Biochemist: A lone tyrosine sits among the glutamates and leucines of this helical site. The target is a DUF3194 domain-containing protein from a Candidatus Bathyarchaeota archaeon, and the binder is a nanobody, numbered sequentially along its chain.

Target: MEKSLPELTPERLEEICLLAEEAARNYVLSRFPAKRVENLNVIVETSVEEQLNITVEVELTLSPLMREADAKKVADEAVKHAFAEVEKYLRELK

Starting nanobody: QVQLVESGGGLVQPGRSLRLSCAASGYGGGIPIMAWYRQAPGKQRELVASILYTGSPNYADSVKGRFTISRDNGKNTVYLQMNSLKPEDTAVYYCNVGFGDYWGQGTQVTVSS

Here is the predicted structure of the unmutated complex.
């Protein structure tokens, strides 16, 4: 029995959101020790029309000693990483 | 209903290895994240390792380099290879899926001379 993208239940959508959130969070924490992270908020939204649409937003604030643009760069990388992990998950789930 | 069956615990000497397994049944489709936690007497349960469906792992600092988490998606089974065991690793090890919703009964690992 094969499960595909068109049969996305609310429970599956929640699992996708949680996976995306965890992937983004793990990415950030792989780049910085937790003590340097003052705020990390990951917001994931899904919608299903003709296809699954996913948005991921990462809000990252680092300690003041790291005031260069590193937070924005890592947040953008975390978003890309989350999309890559979700894509792999959905492809392998077939 | 989801059932988790853990195995592989035991009593071993320091420096030796153990391999834990946890088979999940009753979960609809692929399990997005599977994890191992442990709890020593008098301590809070702590994450040991987790692994995404894609195979991407995450480890607690205390076990990094010594433990390896892996999974077999065809069997919905997660493994924890524990090498170079130390007395500090003594704990009940719990399998977890569903972001904390489902737990196994635990398997005891004791590392002692």
């Amino acid at each position: 029995m094969e499960k595909s993208l068109p049969e996305l239940t609310p429970e599956r959508l929640e699992e996708i959101c949680l996976l995306a959130e965890e992937a983004a969070r793990n990415y950030v924490l792989s780049r910085f020790p937790a003590k340097r992270v003052e705020n990390l908020n990951v917001i994931v939204e899904t919608s299903v029309e003709e296809q699954l649409n996913i948005t991921v937003e990462v809000e990252l604030t680092l300690s003041p000693l790291m005031r260069e643009a590193d937070a924005k760069k890592v947040a953008d990388e975390a978003v890309k990483h989350a999309f890559a992990e979700v894509e792999k998950y959905l492809r392998e789930l077939k | 209903q989801v059932q988790l069956v853990e195995s592989g615990g035991g009593l071993v000497q320091p420096g030796r290895s153990l391999r834990l397994s946890c088979a999940a049944s009753g979960y609809g489709g692929g399990i997005p994240i599977m994890a191992w936690y442990r709890q020593a007497p008098g301590k809070q349960r702590e994450l040991v390792a987790s692994i995404l469906y894609t195979g991407s792992p995450n480890y607690a600092d205390s076990v990094k380099g010594r433990f390896t988490i892996s999974r077999d998606n065809g069997k919905n089974t997660v493994y924890l290879q524990m090498n170079s065991l130390k007395p500090e690793d003594t704990a009940v090890y719990y399998c977890n899926v569903g972001f904390g919703d489902y737990w196994g009964q635990g398997t005891q690992v004791t590392v002692s001379s």

Structural biologist: All the structures and binding outcomes here are computed, with no experimental measurement behind them.

Biochemist: If the binder's CDR2 carried Ser56Val, would it lose grip on the target?

Structural biologist: Yes, its predicted grip loosens. Ser56 only grazes the target's Glu85, and with valine the binder has no reliable placement. A branched, nonpolar side chain may fit poorly beside that carboxylate.

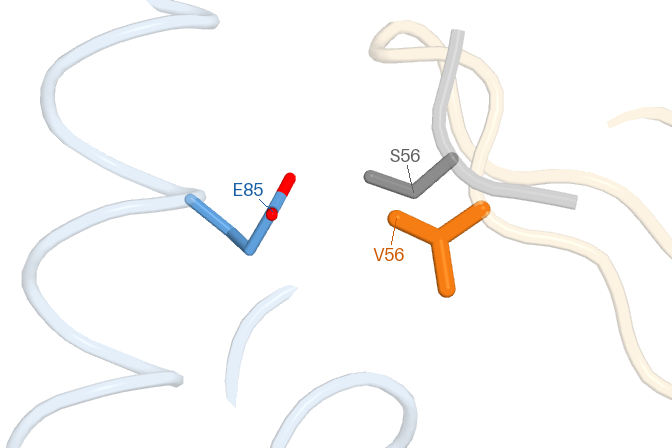
Ser56Val near the target's Glu85, with the old side chain gray, the new one orange and target residues blue. In every panel, a dashed line is a polar contact in that particular model; the text counts only contacts that most of the models share.

Biochemist: Would the binder bind better or worse after Thr54Arg, also in CDR2?

Structural biologist: Worse, the prediction says. Thr54 hydrogen-bonds to the target's Glu85 and rests against Lys88, while the variant's position is uncertain. Arginine probably reaches too far for that bond and brings positive charge near the lysine.

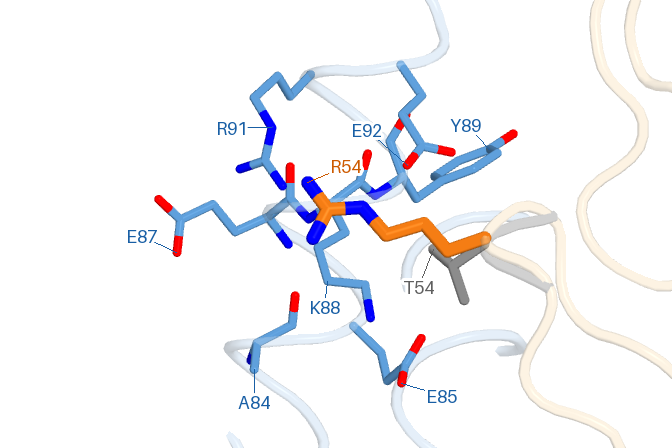
Thr54Arg laid onto the earlier pose, with target residues including Glu85, Lys88 and Tyr89.

Biochemist: Do Pro32Asp and Ile33Tyr, together in CDR1, tighten or loosen the modelled complex?

Structural biologist: They loosen it. Pro32 lies against the target's Glu15 and Tyr89, and Ile33 against Glu22, but the variant has no dependable pose. Aspartate might repel Glu15, or tyrosine might be too large; this trial cannot separate them.

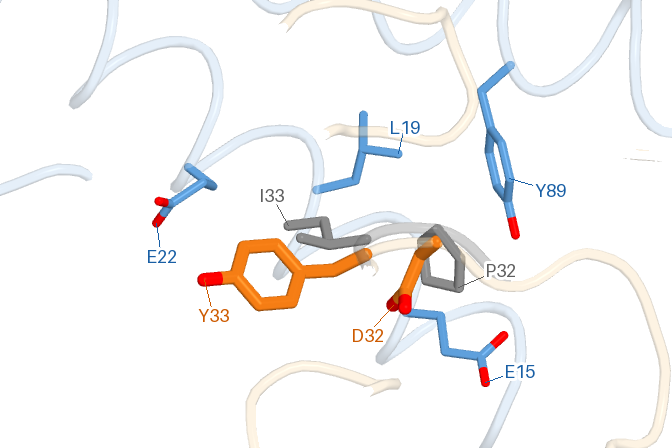
Pro32Asp and Ile33Tyr laid onto the earlier pose, beside the target's Glu15, Leu19, Glu22 and Tyr89.

Biochemist: Would the Ser56Gly variant lose grip?

Structural biologist: No, its predicted grip stays about the same. The faint contact with the target's Glu85 disappears, so the serine seems dispensable at this stage, and valine's trouble more likely comes from what it adds. We keep the starting design.

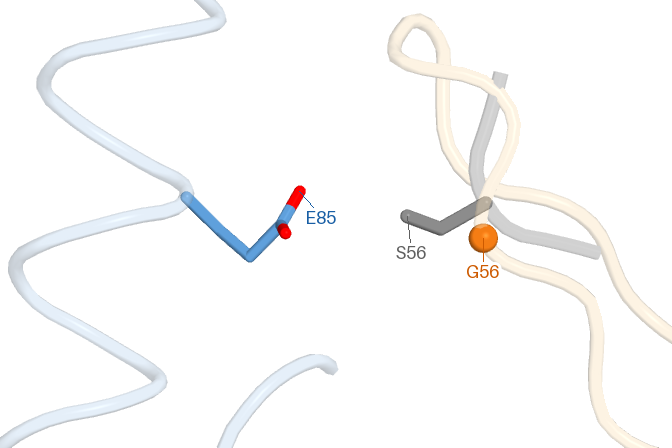
Ser56Gly near the target's Glu85.

Biochemist: Is binding better or worse after Phe99His and Gly100Lys in CDR3?

Structural biologist: Far better, by prediction, and both changes carry forward. Phe99 leans on the target's Leu18, whereas histidine only brushes Glu14, Glu15 and Leu18, and the binder's Ile33 now meets Leu18. Neither glycine nor lysine at 100 makes a lasting contact. A more polar, positive loop may suit this acidic surface, but neither change can be credited alone.

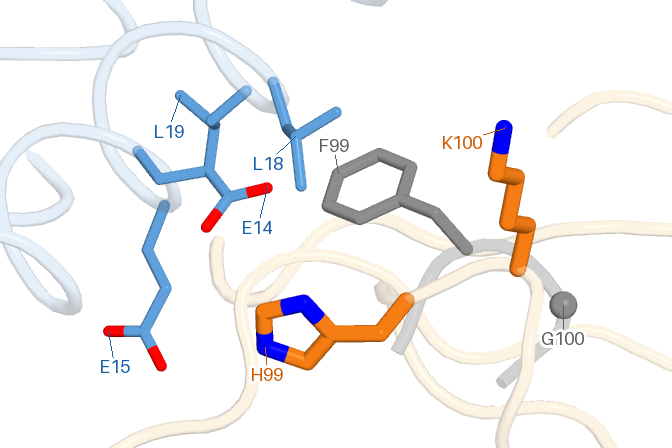
Phe99His and Gly100Lys with the target's Glu14, Glu15, Leu18 and Leu19.

Biochemist: In the model, does Tyr53Arg in CDR2 tighten or loosen the complex?

Structural biologist: It loosens it greatly relative to the best design so far. Tyr53 nestles against the target's Tyr89, Glu92 and Leu93, and with arginine no trustworthy pose emerges. A flexible, charged chain seems a poor substitute for a flat ring against that partly hydrophobic patch.

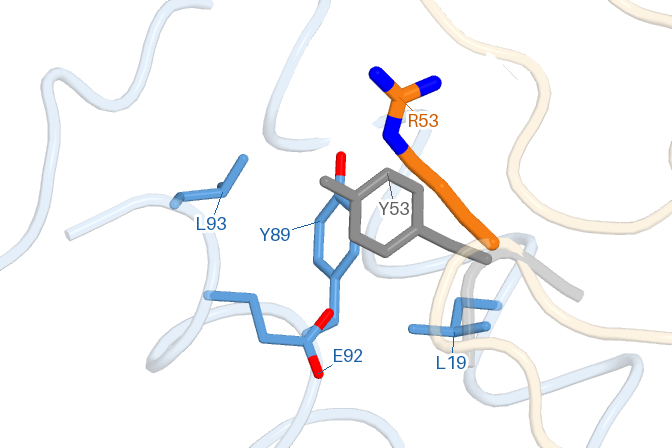
Tyr53Arg among the target's Leu19, Tyr89, Glu92 and Leu93.

Biochemist: With Gly30Ser in CDR1 and His99Tyr in CDR3, would the binder lose grip?

Structural biologist: Yes, its computed grip weakens. Gly30's backbone hydrogen-bonds to the target's Tyr89, while serine merely skims Arg12, Tyr89 and Leu93. Tyr99 trades histidine's light contacts for packing and a hydrogen bond with Glu22. The lost backbone bond may outweigh that gain, though either change could be responsible.

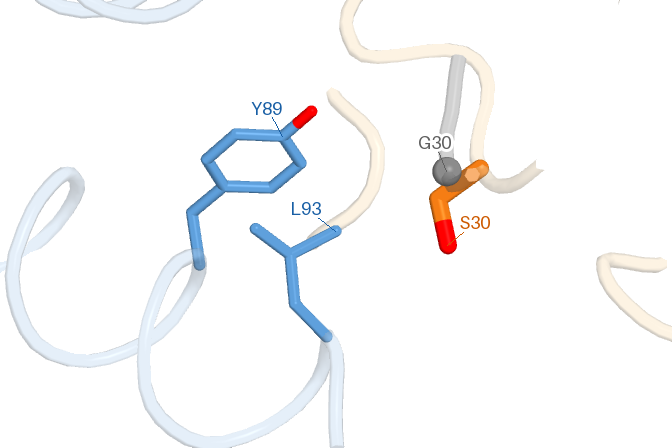
Gly30Ser beside the target's Tyr89 and Leu93.

Biochemist: Would it bind better or worse after Pro32Trp?

Structural biologist: Neither; predicted binding is similar, but the pose is different. Pro32 sits against the target's Glu15, Leu19 and Tyr89. Tryptophan instead meets the target's Leu52, Ile54, Phe83, Val86, Glu87 and Leu90, with a backbone-to-backbone hydrogen bond to Ile54. That is no evidence that it fits the original site, and proline stays.

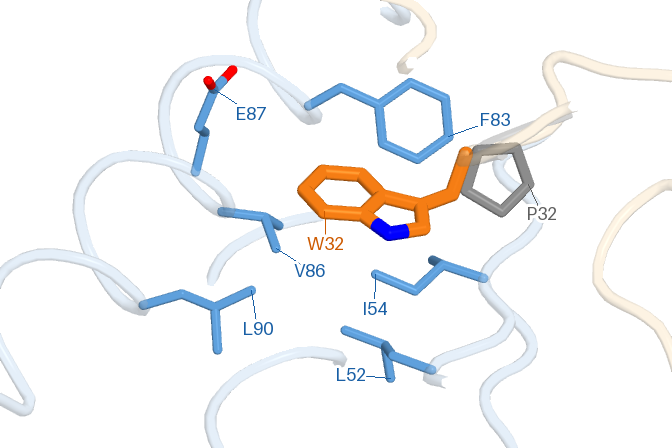
Pro32Trp with the old binder laid onto the new pose, near target residues including Ile54, Phe83, Val86 and Leu90.

Biochemist: Does Gly28Gln in CDR1 tighten or loosen the modelled complex?

Structural biologist: It tightens it, and joins the best design so far. Gly28 just reaches the target's Arg12, and glutamine just reaches Glu15, while the binder's His99 settles against Leu18. These modest differences do not clearly explain the gain.

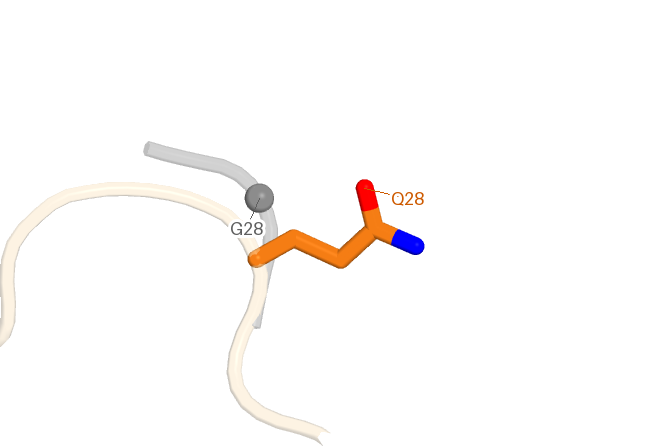
Gly28Gln, with no target residue close enough to be drawn.

Biochemist: Would a variant with Leu52Lys and Tyr53Trp in CDR2 lose grip?

Structural biologist: Yes, its predicted grip loosens sharply. The binder's Leu52 contacts the target's Glu22 and Ala23, whereas lysine contacts Leu19 and Ala23. Tryptophan keeps Tyr89 and Glu92, adding a hydrogen bond to the latter, but loses Leu93.

The binder's Gln28 gains a backbone bond to Arg12, and Thr54 gains packing with Glu85. However, Thr54 loses its backbone bond to Lys88 and its contact with Tyr89, and Ser56 loses a hydrogen bond it has by now formed with Glu85. Together the changes seem to unseat CDR2.

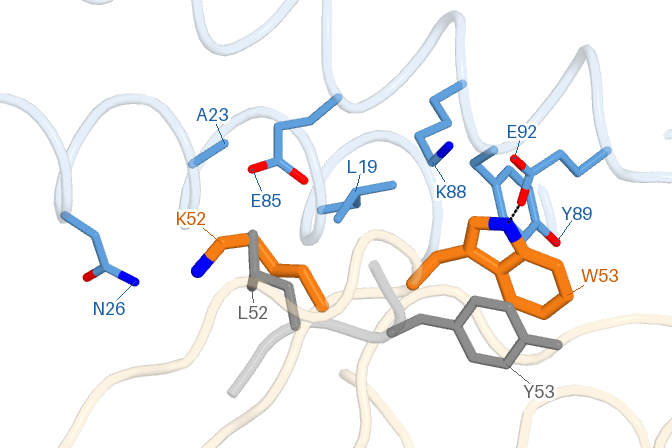
Leu52Lys and Tyr53Trp with target residues including Leu19, Ala23, Tyr89 and Glu92.

Biochemist: Is binding better or worse with Tyr53Gln alone?

Structural biologist: Worse, according to the model. Glutamine retains the target's Tyr89 but lets go of Glu92 and Leu93, and the pose shifts. The binder's Gly30 switches its backbone bond from Tyr89 to Glu15, Pro32 moves from Glu15 to Leu18, and Tyr27 loses its hydrogen bond to Glu15. The ring at 53 probably helps hold both loops in register.

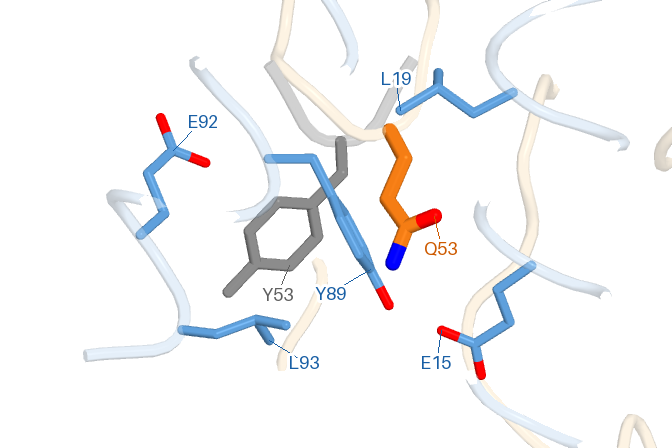
Tyr53Gln with the target's Glu15, Leu19, Tyr89, Glu92 and Leu93.

Biochemist: Does Leu52Trp on the binder tighten or loosen the computed complex?

Structural biologist: It loosens it severely. Leucine fits against the target's Glu22 and Ala23, and tryptophan leaves the docking uncertain. Its double ring is probably too bulky for a spot so close to the helix.

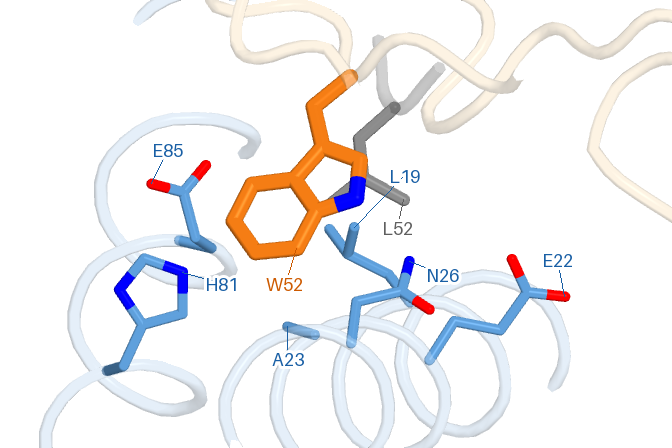
Leu52Trp with target residues including Leu19, Glu22, Ala23 and Glu85.

Biochemist: If the Ile33Glu variant were made, would it lose grip?

Structural biologist: Yes, a great deal, by prediction. Ile33 lies across the target's Leu18 and Glu22, and with glutamate the model finds no convincing arrangement. The likely cost is twofold: less hydrophobic cover for Leu18, and a negative charge facing Glu22.

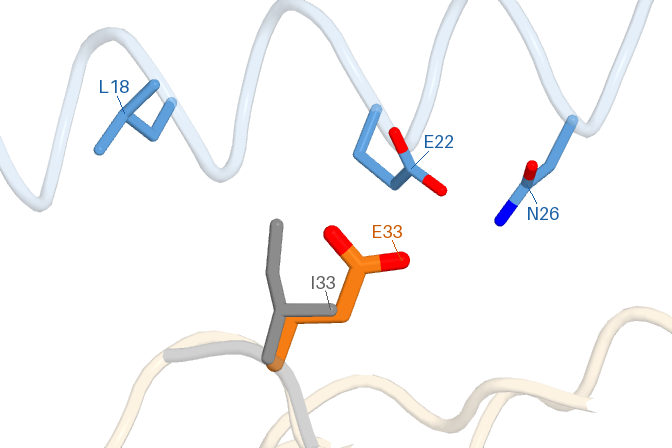
Ile33Glu laid onto the earlier pose, beside the target's Leu18, Glu22 and Asn26.

Biochemist: Would the binder bind better or worse after Tyr27Leu in CDR1?

Structural biologist: Better, in the prediction, so this becomes the best design so far. Tyr27 touches and hydrogen-bonds to the target's Glu15, while leucine has no persistent target contact. That bond appears expendable, but the contacts do not explain the improvement.

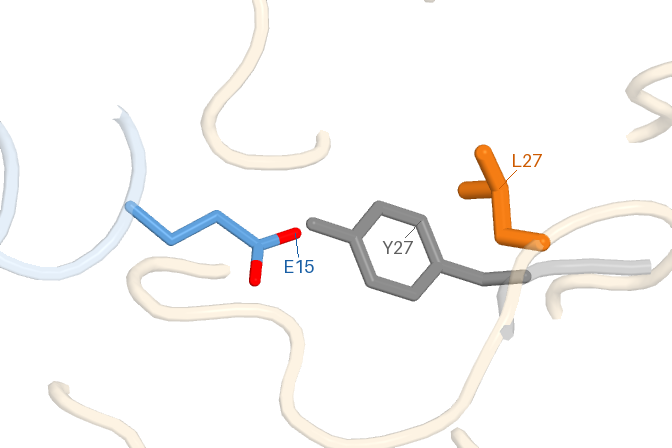
Tyr27Leu near the target's Glu15.

Biochemist: In the model, does Gly30Ile tighten or loosen the complex?

Structural biologist: It loosens it greatly. Glycine's backbone bond to the target's Tyr89 gives way to one with Glu15, and isoleucine presses against both residues. The pose shifts: the binder's Ile33 and Ser50 gain contacts with Asn26, but Pro32 loses Glu15, and Tyr53 loses Glu92 and Leu93. Since serine also lacks the Tyr89 bond, that close approach may leave no room for a side chain.

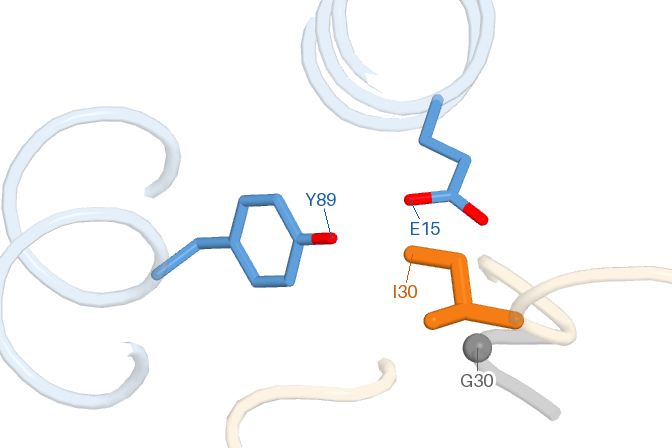
Gly30Ile with the old binder laid onto the new pose, beside the target's Glu15 and Tyr89.

Biochemist: Would Ser50Phe in CDR2 cost the binder its grip?

Structural biologist: Yes, the predicted grip is far weaker. Ser50 sits at the fringe of the target's Glu22 and Asn26, and the phenylalanine variant cannot be placed with confidence. A light contact need not mean spare room, and the ring may crowd those polar residues.

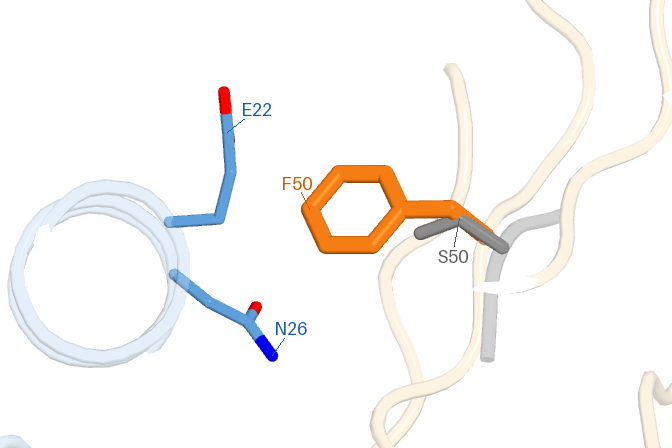
Ser50Phe beside the target's Glu22 and Asn26.

Biochemist: Is binding better or worse after Leu52Arg and Tyr53Phe?

Structural biologist: Far worse, as modelled. The binder's Leu52 by now contacts the target's Leu19, Glu22, Ala23 and Glu85; arginine keeps them all and adds salt bridges to both glutamates. Phenylalanine keeps tyrosine's partners, and Pro32 gains contact with Tyr89.

Yet the binder's Thr54 loses its backbone bond to Lys88, and Ser56 its bond to Glu85, just as with Leu52Lys and Tyr53Trp. A long, charged residue at 52 may disturb the loop, though both trials also alter 53, so the cause stays open.

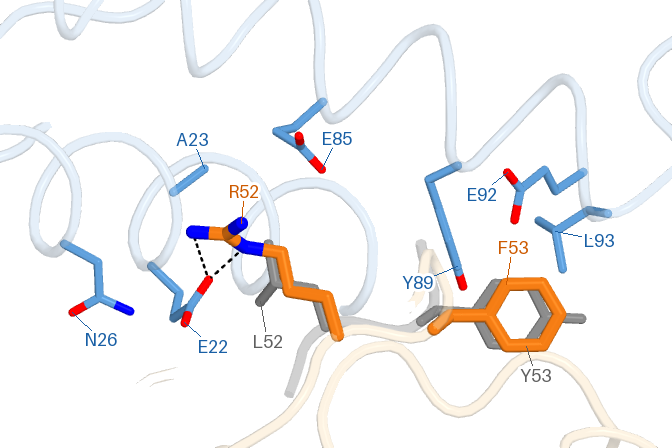
Leu52Arg and Tyr53Phe with target residues including Glu22, Glu85, Tyr89 and Glu92.

Biochemist: Which design comes out best overall?

Structural biologist: The one carrying Tyr27Leu, Gly28Gln, Phe99His and Gly100Lys. It is predicted to bind far better than the start, with a confidently modelled interface.

Final nanobody: QVQLVESGGGLVQPGRSLRLSCAASGLQGGIPIMAWYRQAPGKQRELVASILYTGSPNYADSVKGRFTISRDNGKNTVYLQMNSLKPEDTAVYYCNVGHKDYWGQGTQVTVSS

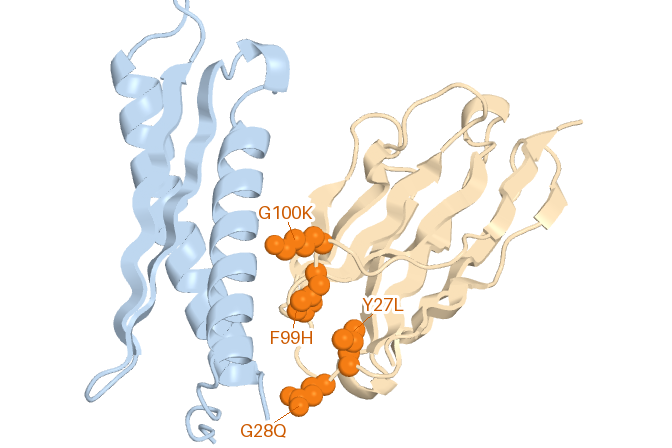
The whole final complex, with the target pale blue, the binder pale orange and side chains that differ from the start as orange spheres.

Biochemist: So what does this target want from a binder?

Structural biologist: The predictions favor compact residues in CDR1: glycine at 30, bonding through its backbone to the target's Tyr89, proline at 32 against Glu15 and Leu19, and hydrophobic isoleucine at 33 against Leu18 and Glu22.

In CDR2 they favor leucine at 52 among the target's Leu19, Glu22, Ala23 and Glu85, and tyrosine at 53 against Tyr89, Glu92 and Leu93. Small, polar Thr54 bonds to Glu85 and Lys88, Ser56 also bonds to Glu85, and Asn58 rests on Asn26. The gains come from outside that core, with leucine at 27, glutamine at 28, and histidine and lysine together at 99 and 100.

They argue against bulk at 30, 50 or 52, negative charge at 33, arginine or glutamine at 53, arginine at 54 and valine at 56. Even new salt bridges to this acidic target are no predicted bargain when CDR2's hydrogen bonds are lost along the way.